# Side-chain replacements in a minibinder against a Lar family protein

The target is a bacterial restriction alleviation protein of the Lar family. Its binding site spans strands and neighboring loops, which offer nonpolar side chains, exposed backbone and several charges.

Target sequence: MDILESCPFCGSQHAKSSEVDIGGWMVECMDCHATGPMGRTEALSVTAWNRRHRQTPVHSQSVATAA

Starting binder, a helical design of 94 residues: NERERRILREIRRLVERDAREVLREVRRRAPGLSSSKVERMAAKQMRKFHKYVLMHVEERGVETVEEAARLVDELWEEKKDRIVRKVIEEVRAQ

Predicted complex (target, then binder):
Amino acid sequence: MDILESCPFCGSQHAKSSEVDIGGWMVECMDCHATGPMGRTEALSVTAWNRRHRQTPVHSQSVATAA
Amino acid sequence: NERERRILREIRRLVERDAREVLREVRRRAPGLSSSKVERMAAKQMRKFHKYVLMHVEERGVETVEEAARLVDELWEEKKDRIVRKVIEEVRAQ
């Protein structure tokens, strides 16, 4: 599993991945409370968080579509 | 693209509707809890539900607004009782 990188919004190194009660895994910055995209596993949530070029608001992740 | 925007907008609309149902249910089941604490906690839990829906939309490859709406309602029916209970539990623990 990759190591959690610093928060892309505030620069904090205090982000944590946790399992959500309803299902899925999500990284949260413990300083600014920004959250990453949900992943089906902890590793996937960390990978999603570490993709800094996608500075993600809660619902900015695109649904893949054919034009 | 515009199809993606319509899908995401419909998802948000439905999640917001479901958030109002969470508030109604919490108030019915636990009427003594602080309204402001309930509102903040419901918003927190429903932001998590919103992300949960988005994960499933991507996984399933949802292509239409109608498919997205069906998926939101399916996931909501499966999770709504747990979400309401989580809001009550978390407010009581404050």

All structures are computed rather than measured, so every effect on binding is a prediction.

Initially, the binder's second helix lies across target Val20, Ile22, Met26 and the loop from Thr35 to Arg40, while its third helix meets target Asp21 and Ile22. Each new design derives from, and is compared with, the best so far, called the working design.

## Glutamate 4 to tyrosine, tyrosine 52 to isoleucine

Predicted binding with these replacements worsens sharply. Binder Glu4, in the first helix, has no stable partner, whereas Tyr52, in the second, rests against target Ile22, Gly23 and Met38. Isoleucine may lack the ring's reach, but no reliable complex emerges and neither replacement is isolated.

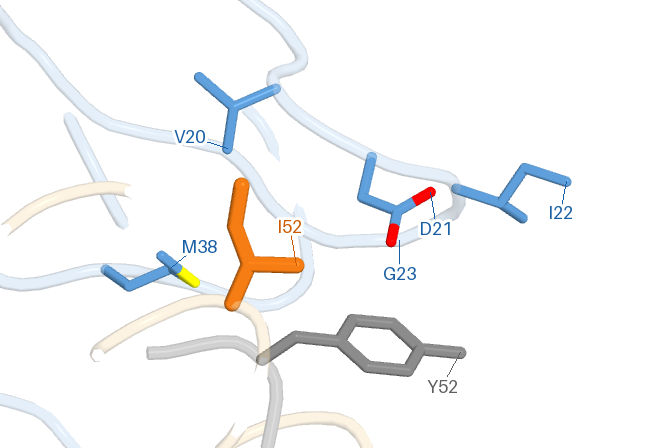
Tyrosine 52 to isoleucine, with the old side chain in gray, the new in orange, and target Val20, Asp21, Ile22, Gly23 and Met38 in blue. Only one of the repeated predictions is pictured each time, with dashes for its possible hydrogen bonds; a bond that most other predictions lack is treated as absent in the text.

## Asparagine 1 to tyrosine

This replacement is expected to render the binder less potent than the working design. Neither residue holds a contact from the binder's amino terminus. The binder shifts on the target, but the contacts do not explain the loss.

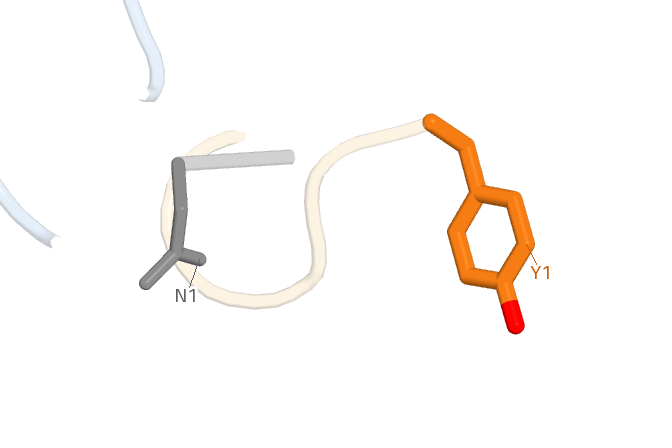
Asparagine 1 to tyrosine, with the old binder overlaid on the new pose and no target residue nearby.

## Arginine 3 to lysine, lysine 51 to leucine, methionine 55 to lysine

For this combination, the computed verdict is strongly unfavorable. Binder Arg3 has no stable partner, but Lys51 touches target Met26 and hydrogen-bonds to Thr35 and Gly36, and binder Met55 covers target Met38, Gly39 and Arg40. Leucine cannot form those bonds, and Lys55 would bring positive charge toward Arg40. Either could explain why the variant cannot be placed reliably.

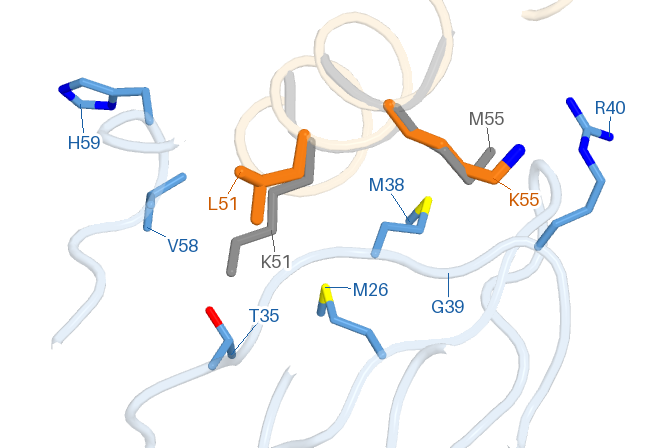
Lysine 51 to leucine and methionine 55 to lysine, overlaid on the earlier pose near target Met26, Thr35, Met38 and Arg40.

## Lysine 48 to tryptophan, methionine 55 to arginine, isoleucine 83 to tryptophan

Modeled binding with these replacements worsens greatly. In the working design, Lys48 lies against target Val20 and Met26, Met55 against target Arg40, and Ile83 against target Ile22. The variant's position is uncertain; bulky tryptophans may crowd the interface, and Arg55 may repel Arg40.

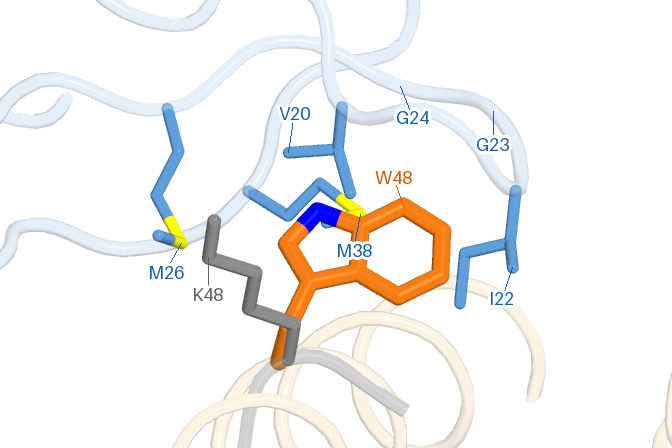
Lysine 48 to tryptophan, overlaid on the earlier pose near target Val20, Ile22, Met26 and Met38.

## Lysine 48 to arginine

This replacement is predicted to leave the binder about equally potent, and it is not kept. Arginine, also long and positive, preserves the contacts with target Val20 and Met26, although the binder moves and its Ile83 leaves target Ile22.

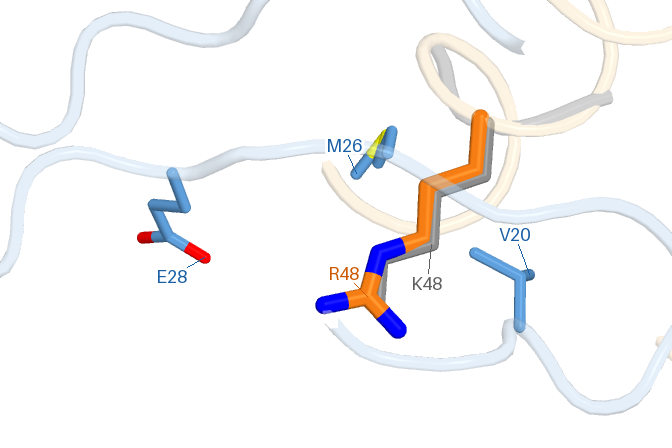
Lysine 48 to arginine beside target Val20, Met26 and Glu28.

## Leucine 8 to methionine, tyrosine 52 to valine

The predicted verdict on this pair is strongly unfavorable. Binder Leu8 has no persistent contact here, and valine is probably too short to span target Ile22, Gly23 and Met38 as Tyr52 does. No dependable complex is obtained, and a contribution from Met8 remains possible.

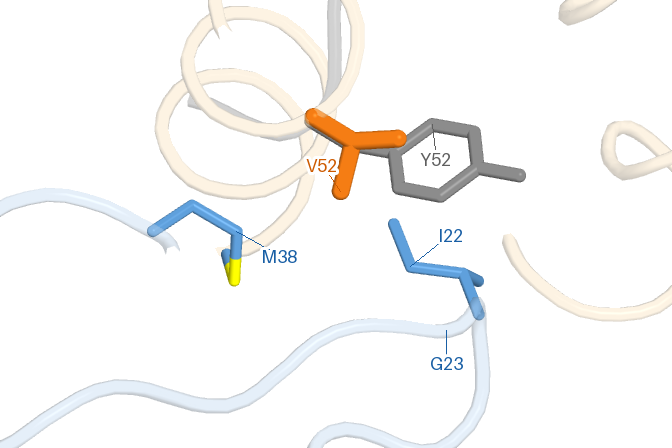
Tyrosine 52 to valine beside target Ile22, Gly23 and Met38.

## Tyrosine 52 to phenylalanine, lysine 79 to phenylalanine, isoleucine 83 to tryptophan

Computed binding with this set worsens markedly. All three original binder residues touch target Ile22, and Lys79 also hydrogen-bonds to its backbone. Losing the lysine amine, losing the tyrosine hydroxyl or adding bulk could each account for the poorly defined complex.

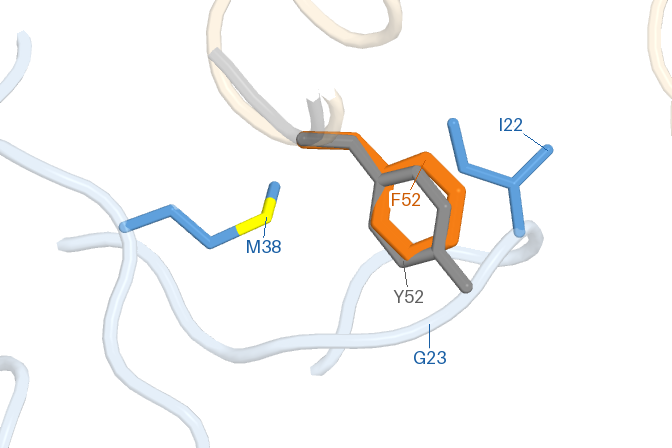
Tyrosine 52 to phenylalanine, overlaid on the earlier pose beside target Ile22, Gly23 and Met38.

## Glutamate 4 to alanine

This replacement is expected to make the binder far less potent. It removes a negative charge from the first helix and the pose changes, yet neither residue consistently touches the target. The contacts leave the loss unexplained.

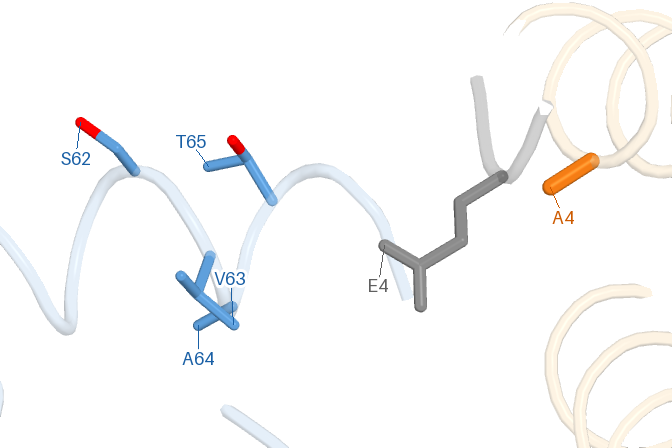
Glutamate 4 to alanine with target Ser62, Val63, Ala64 and Thr65.

## Histidine 56 to valine

Here the modeled verdict is favorable, and the variant becomes the working design. Both histidine and valine only graze target Arg40 from the second helix. The binder repositions, so the benefit may be indirect.

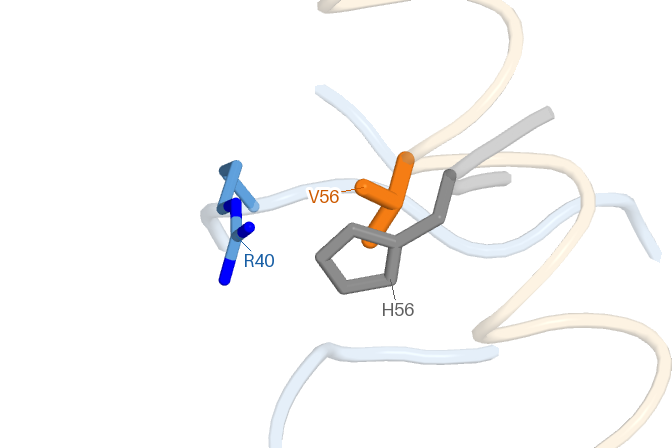
Histidine 56 to valine near target Arg40.

## Lysine 48 to tyrosine, lysine 51 to asparagine, glutamate 58 to arginine

Predicted binding with these second-helix replacements improves, and all are carried forward. Binder Tyr48 keeps the contacts with target Val20 and Met26 and adds a hydrogen bond to Glu28. Asn51 gives up lysine's contacts with target Met26 and Thr35, but lies against Pro37 and Met38 and bonds to the backbone of Met38 as well as Gly36.

Binder Arg58 also bonds to the Met38 backbone, where Glu58 has no stable partner. Hydrogen-bond donors appear to suit this loop, although the pose shifts and no single replacement can be credited.

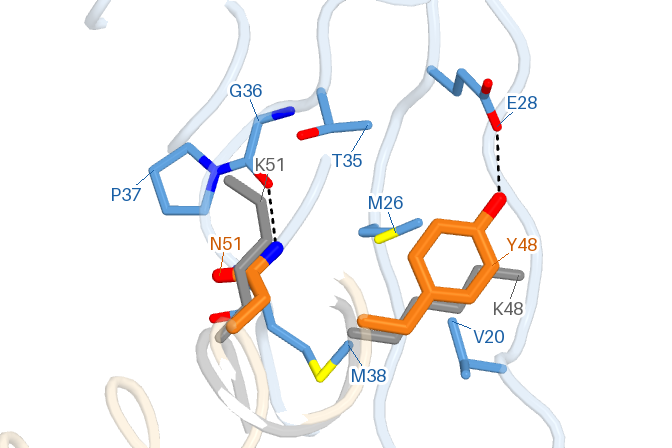
Lysine 51 to asparagine and lysine 48 to tyrosine with target Val20, Met26, Glu28 and Thr35 through Met38.

## Lysine 80 to glycine

This replacement is computed to leave potency about unchanged, and it is set aside. Neither residue engages the target from the third helix. Glycine often weakens helices, but no clear cost appears here.

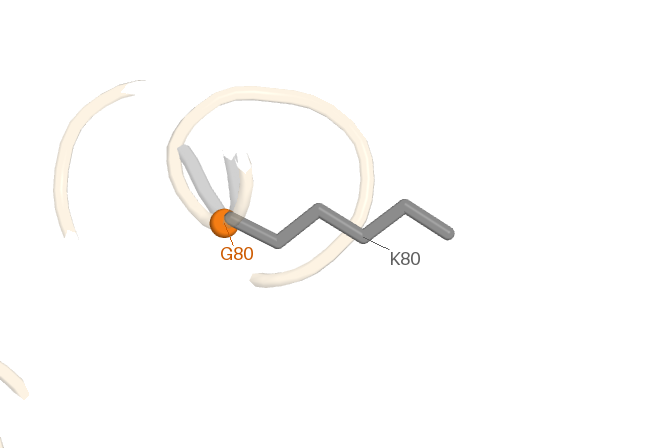
Lysine 80 to glycine, with the old binder overlaid on the new pose and no target residue nearby.

## Glutamate 4 to aspartate, arginine 47 to lysine

For this pair, the predicted verdict is favorable, and both enter the working design. Neither original residue has a lasting contact. Binder Lys47 now forms a salt bridge with target Glu28, hydrogen-bonds to the His33 backbone and touches Thr35.

Binder Asp4 meets Ser62 and Val63 in the target's carboxy-terminal tail. Binder Ile7 also gains target Val63, while Leu8 and Leu54 gain target Ala66. Both replacements conserve charge, which suggests a better fit of shorter side chains, though their contributions cannot be separated.

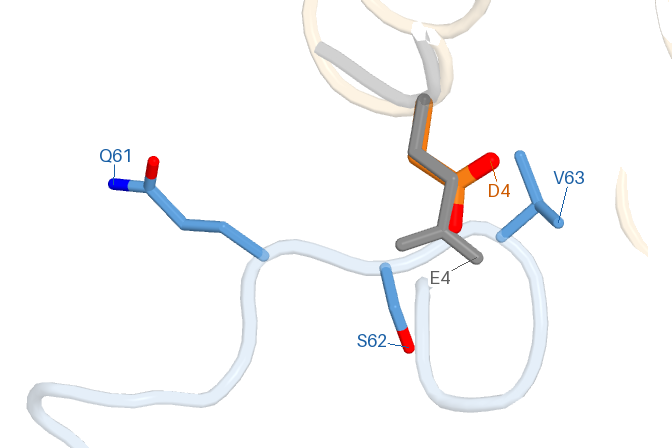
Glutamate 4 to aspartate, with the old binder overlaid on the new pose beside target Gln61, Ser62 and Val63.

## Methionine 41 to leucine, threonine 64 to serine, aspartate 73 to asparagine

Modeled binding with these replacements roughly holds, and none is adopted. They lie in the binder's second helix, a loop and the third helix, respectively, without stable target contacts before or after.

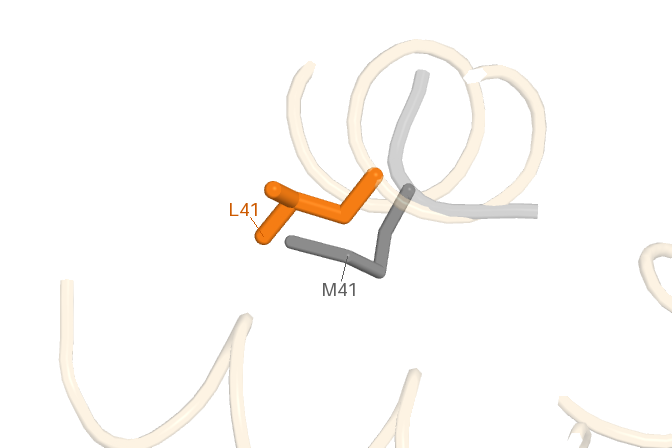
Methionine 41 to leucine, with no target residue close enough to draw.

## Isoleucine 7 to phenylalanine, phenylalanine 49 to tyrosine, tyrosine 52 to leucine

These replacements are expected to render the binder much less potent. Binder Tyr49 retains target Ile22, and Leu52 retains Ile22 and Met38 but loses Gly23. Phe7 loses target Val63, binder Asp4 releases Ser62 and Val63, and binder Leu8 releases Ala66. A looser tail and the missing ring at position 52 are both plausible causes.

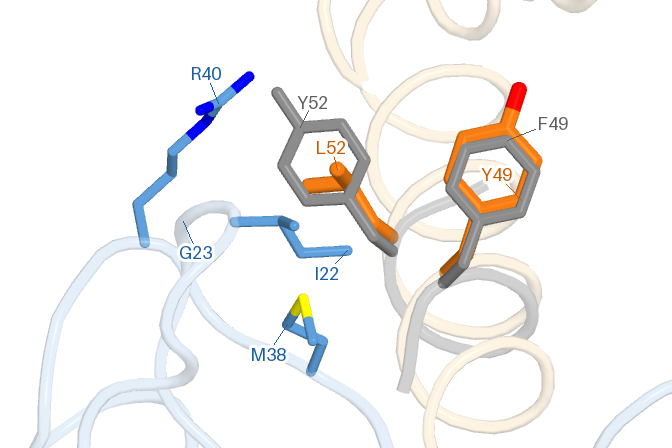
Tyrosine 52 to leucine and phenylalanine 49 to tyrosine with target Ile22, Gly23, Met38 and Arg40.

## Arginine 5 to tryptophan, leucine 54 to phenylalanine, arginine 58 to lysine

The computed verdict on this set is unfavorable. Binder position 5 loses target Gln61, and position 54 loses Ala66 and Ala67. Arg58 bonds to the backbones of target Met38 and Ala66 and touches Val63 and Ala64, whereas Lys58 sits near the like charge of target Arg51.

Binder Ile7 and Leu8 also lose tail contacts, and Asn51 loses its bond to target Met38. Arginine's branched head may tie loop and tail together better than lysine can, but the added rings could also dislodge the tail.

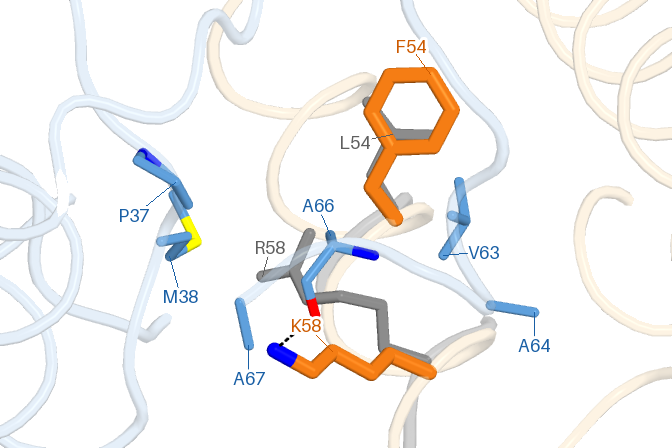
Arginine 58 to lysine and leucine 54 to phenylalanine with target Pro37, Met38, Val63, Ala64, Ala66 and Ala67.

## Methionine 41 to leucine

Alone, this replacement is predicted to leave the binder about equally potent, and it is not retained. Neither nonpolar side chain maintains a target contact, consistent with the earlier neutral combination.

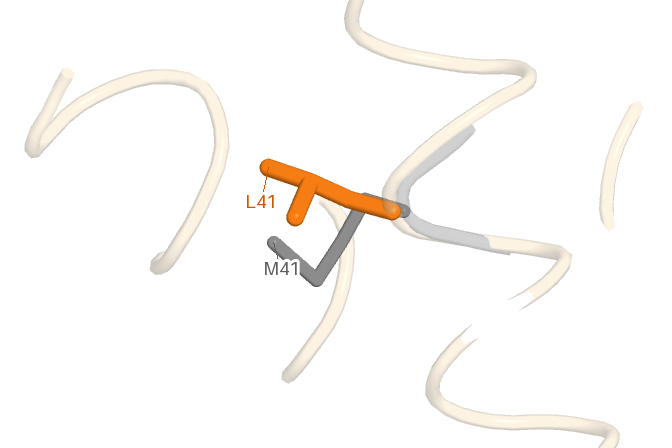
Methionine 41 to leucine, with no target residue in view.

## The resulting design

The best design carries glutamate 4 to aspartate, arginine 47 to lysine, lysine 48 to tyrosine, lysine 51 to asparagine, histidine 56 to valine and glutamate 58 to arginine. Its predicted binding is far better than that of the start, and its interface is modeled with confidence.

Final sequence: NERDRRILREIRRLVERDAREVLREVRRRAPGLSSSKVERMAAKQMKYFHNYVLMVVRERGVETVEEAARLVDELWEEKKDRIVRKVIEEVRAQ

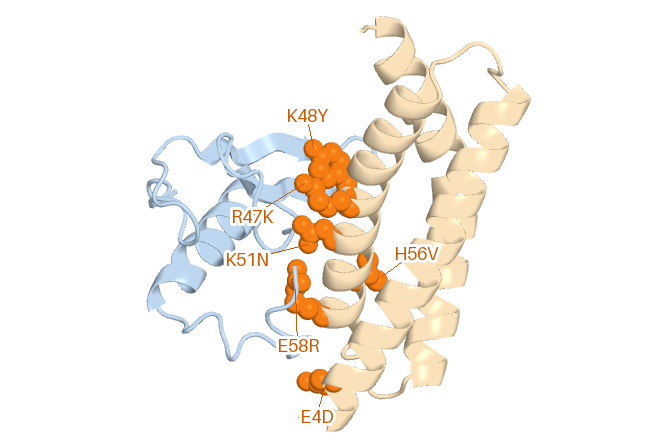
The final complex, with the target in pale blue, the binder in pale orange and side chains that differ from the start as orange spheres.

## What the target wants from a binder

The predictions favor a second helix with aromatic and nonpolar side chains at the center of the site: Tyr48 on target Val20 and Met26, Phe49 and Tyr52 on target Ile22, and Met55 along target Met38 to Arg40. Around these, they favor hydrogen-bond donors, Asn51 and Arg58, facing the loop backbone, and complementary charges, with Lys47 at target Glu28 and Glu59 at target Arg40. Valine is preferred to histidine at position 56, for reasons the contacts do not reveal.

On the third helix, the long basic side chains of Lys79, Arg82 and Lys86 join nonpolar Ile83 in holding target Asp21 and Ile22. The target's tail rests on binder Asp4, Arg5 and Arg58 and the aliphatic Ile7, Leu8 and Leu54.

The predictions disfavor alanine at binder position 4 and tyrosine at position 1. They also argue against replacing Tyr52, placing positive charge at position 55, or adding large rings at position 83 or beside the tail, although that evidence comes only from combined replacements.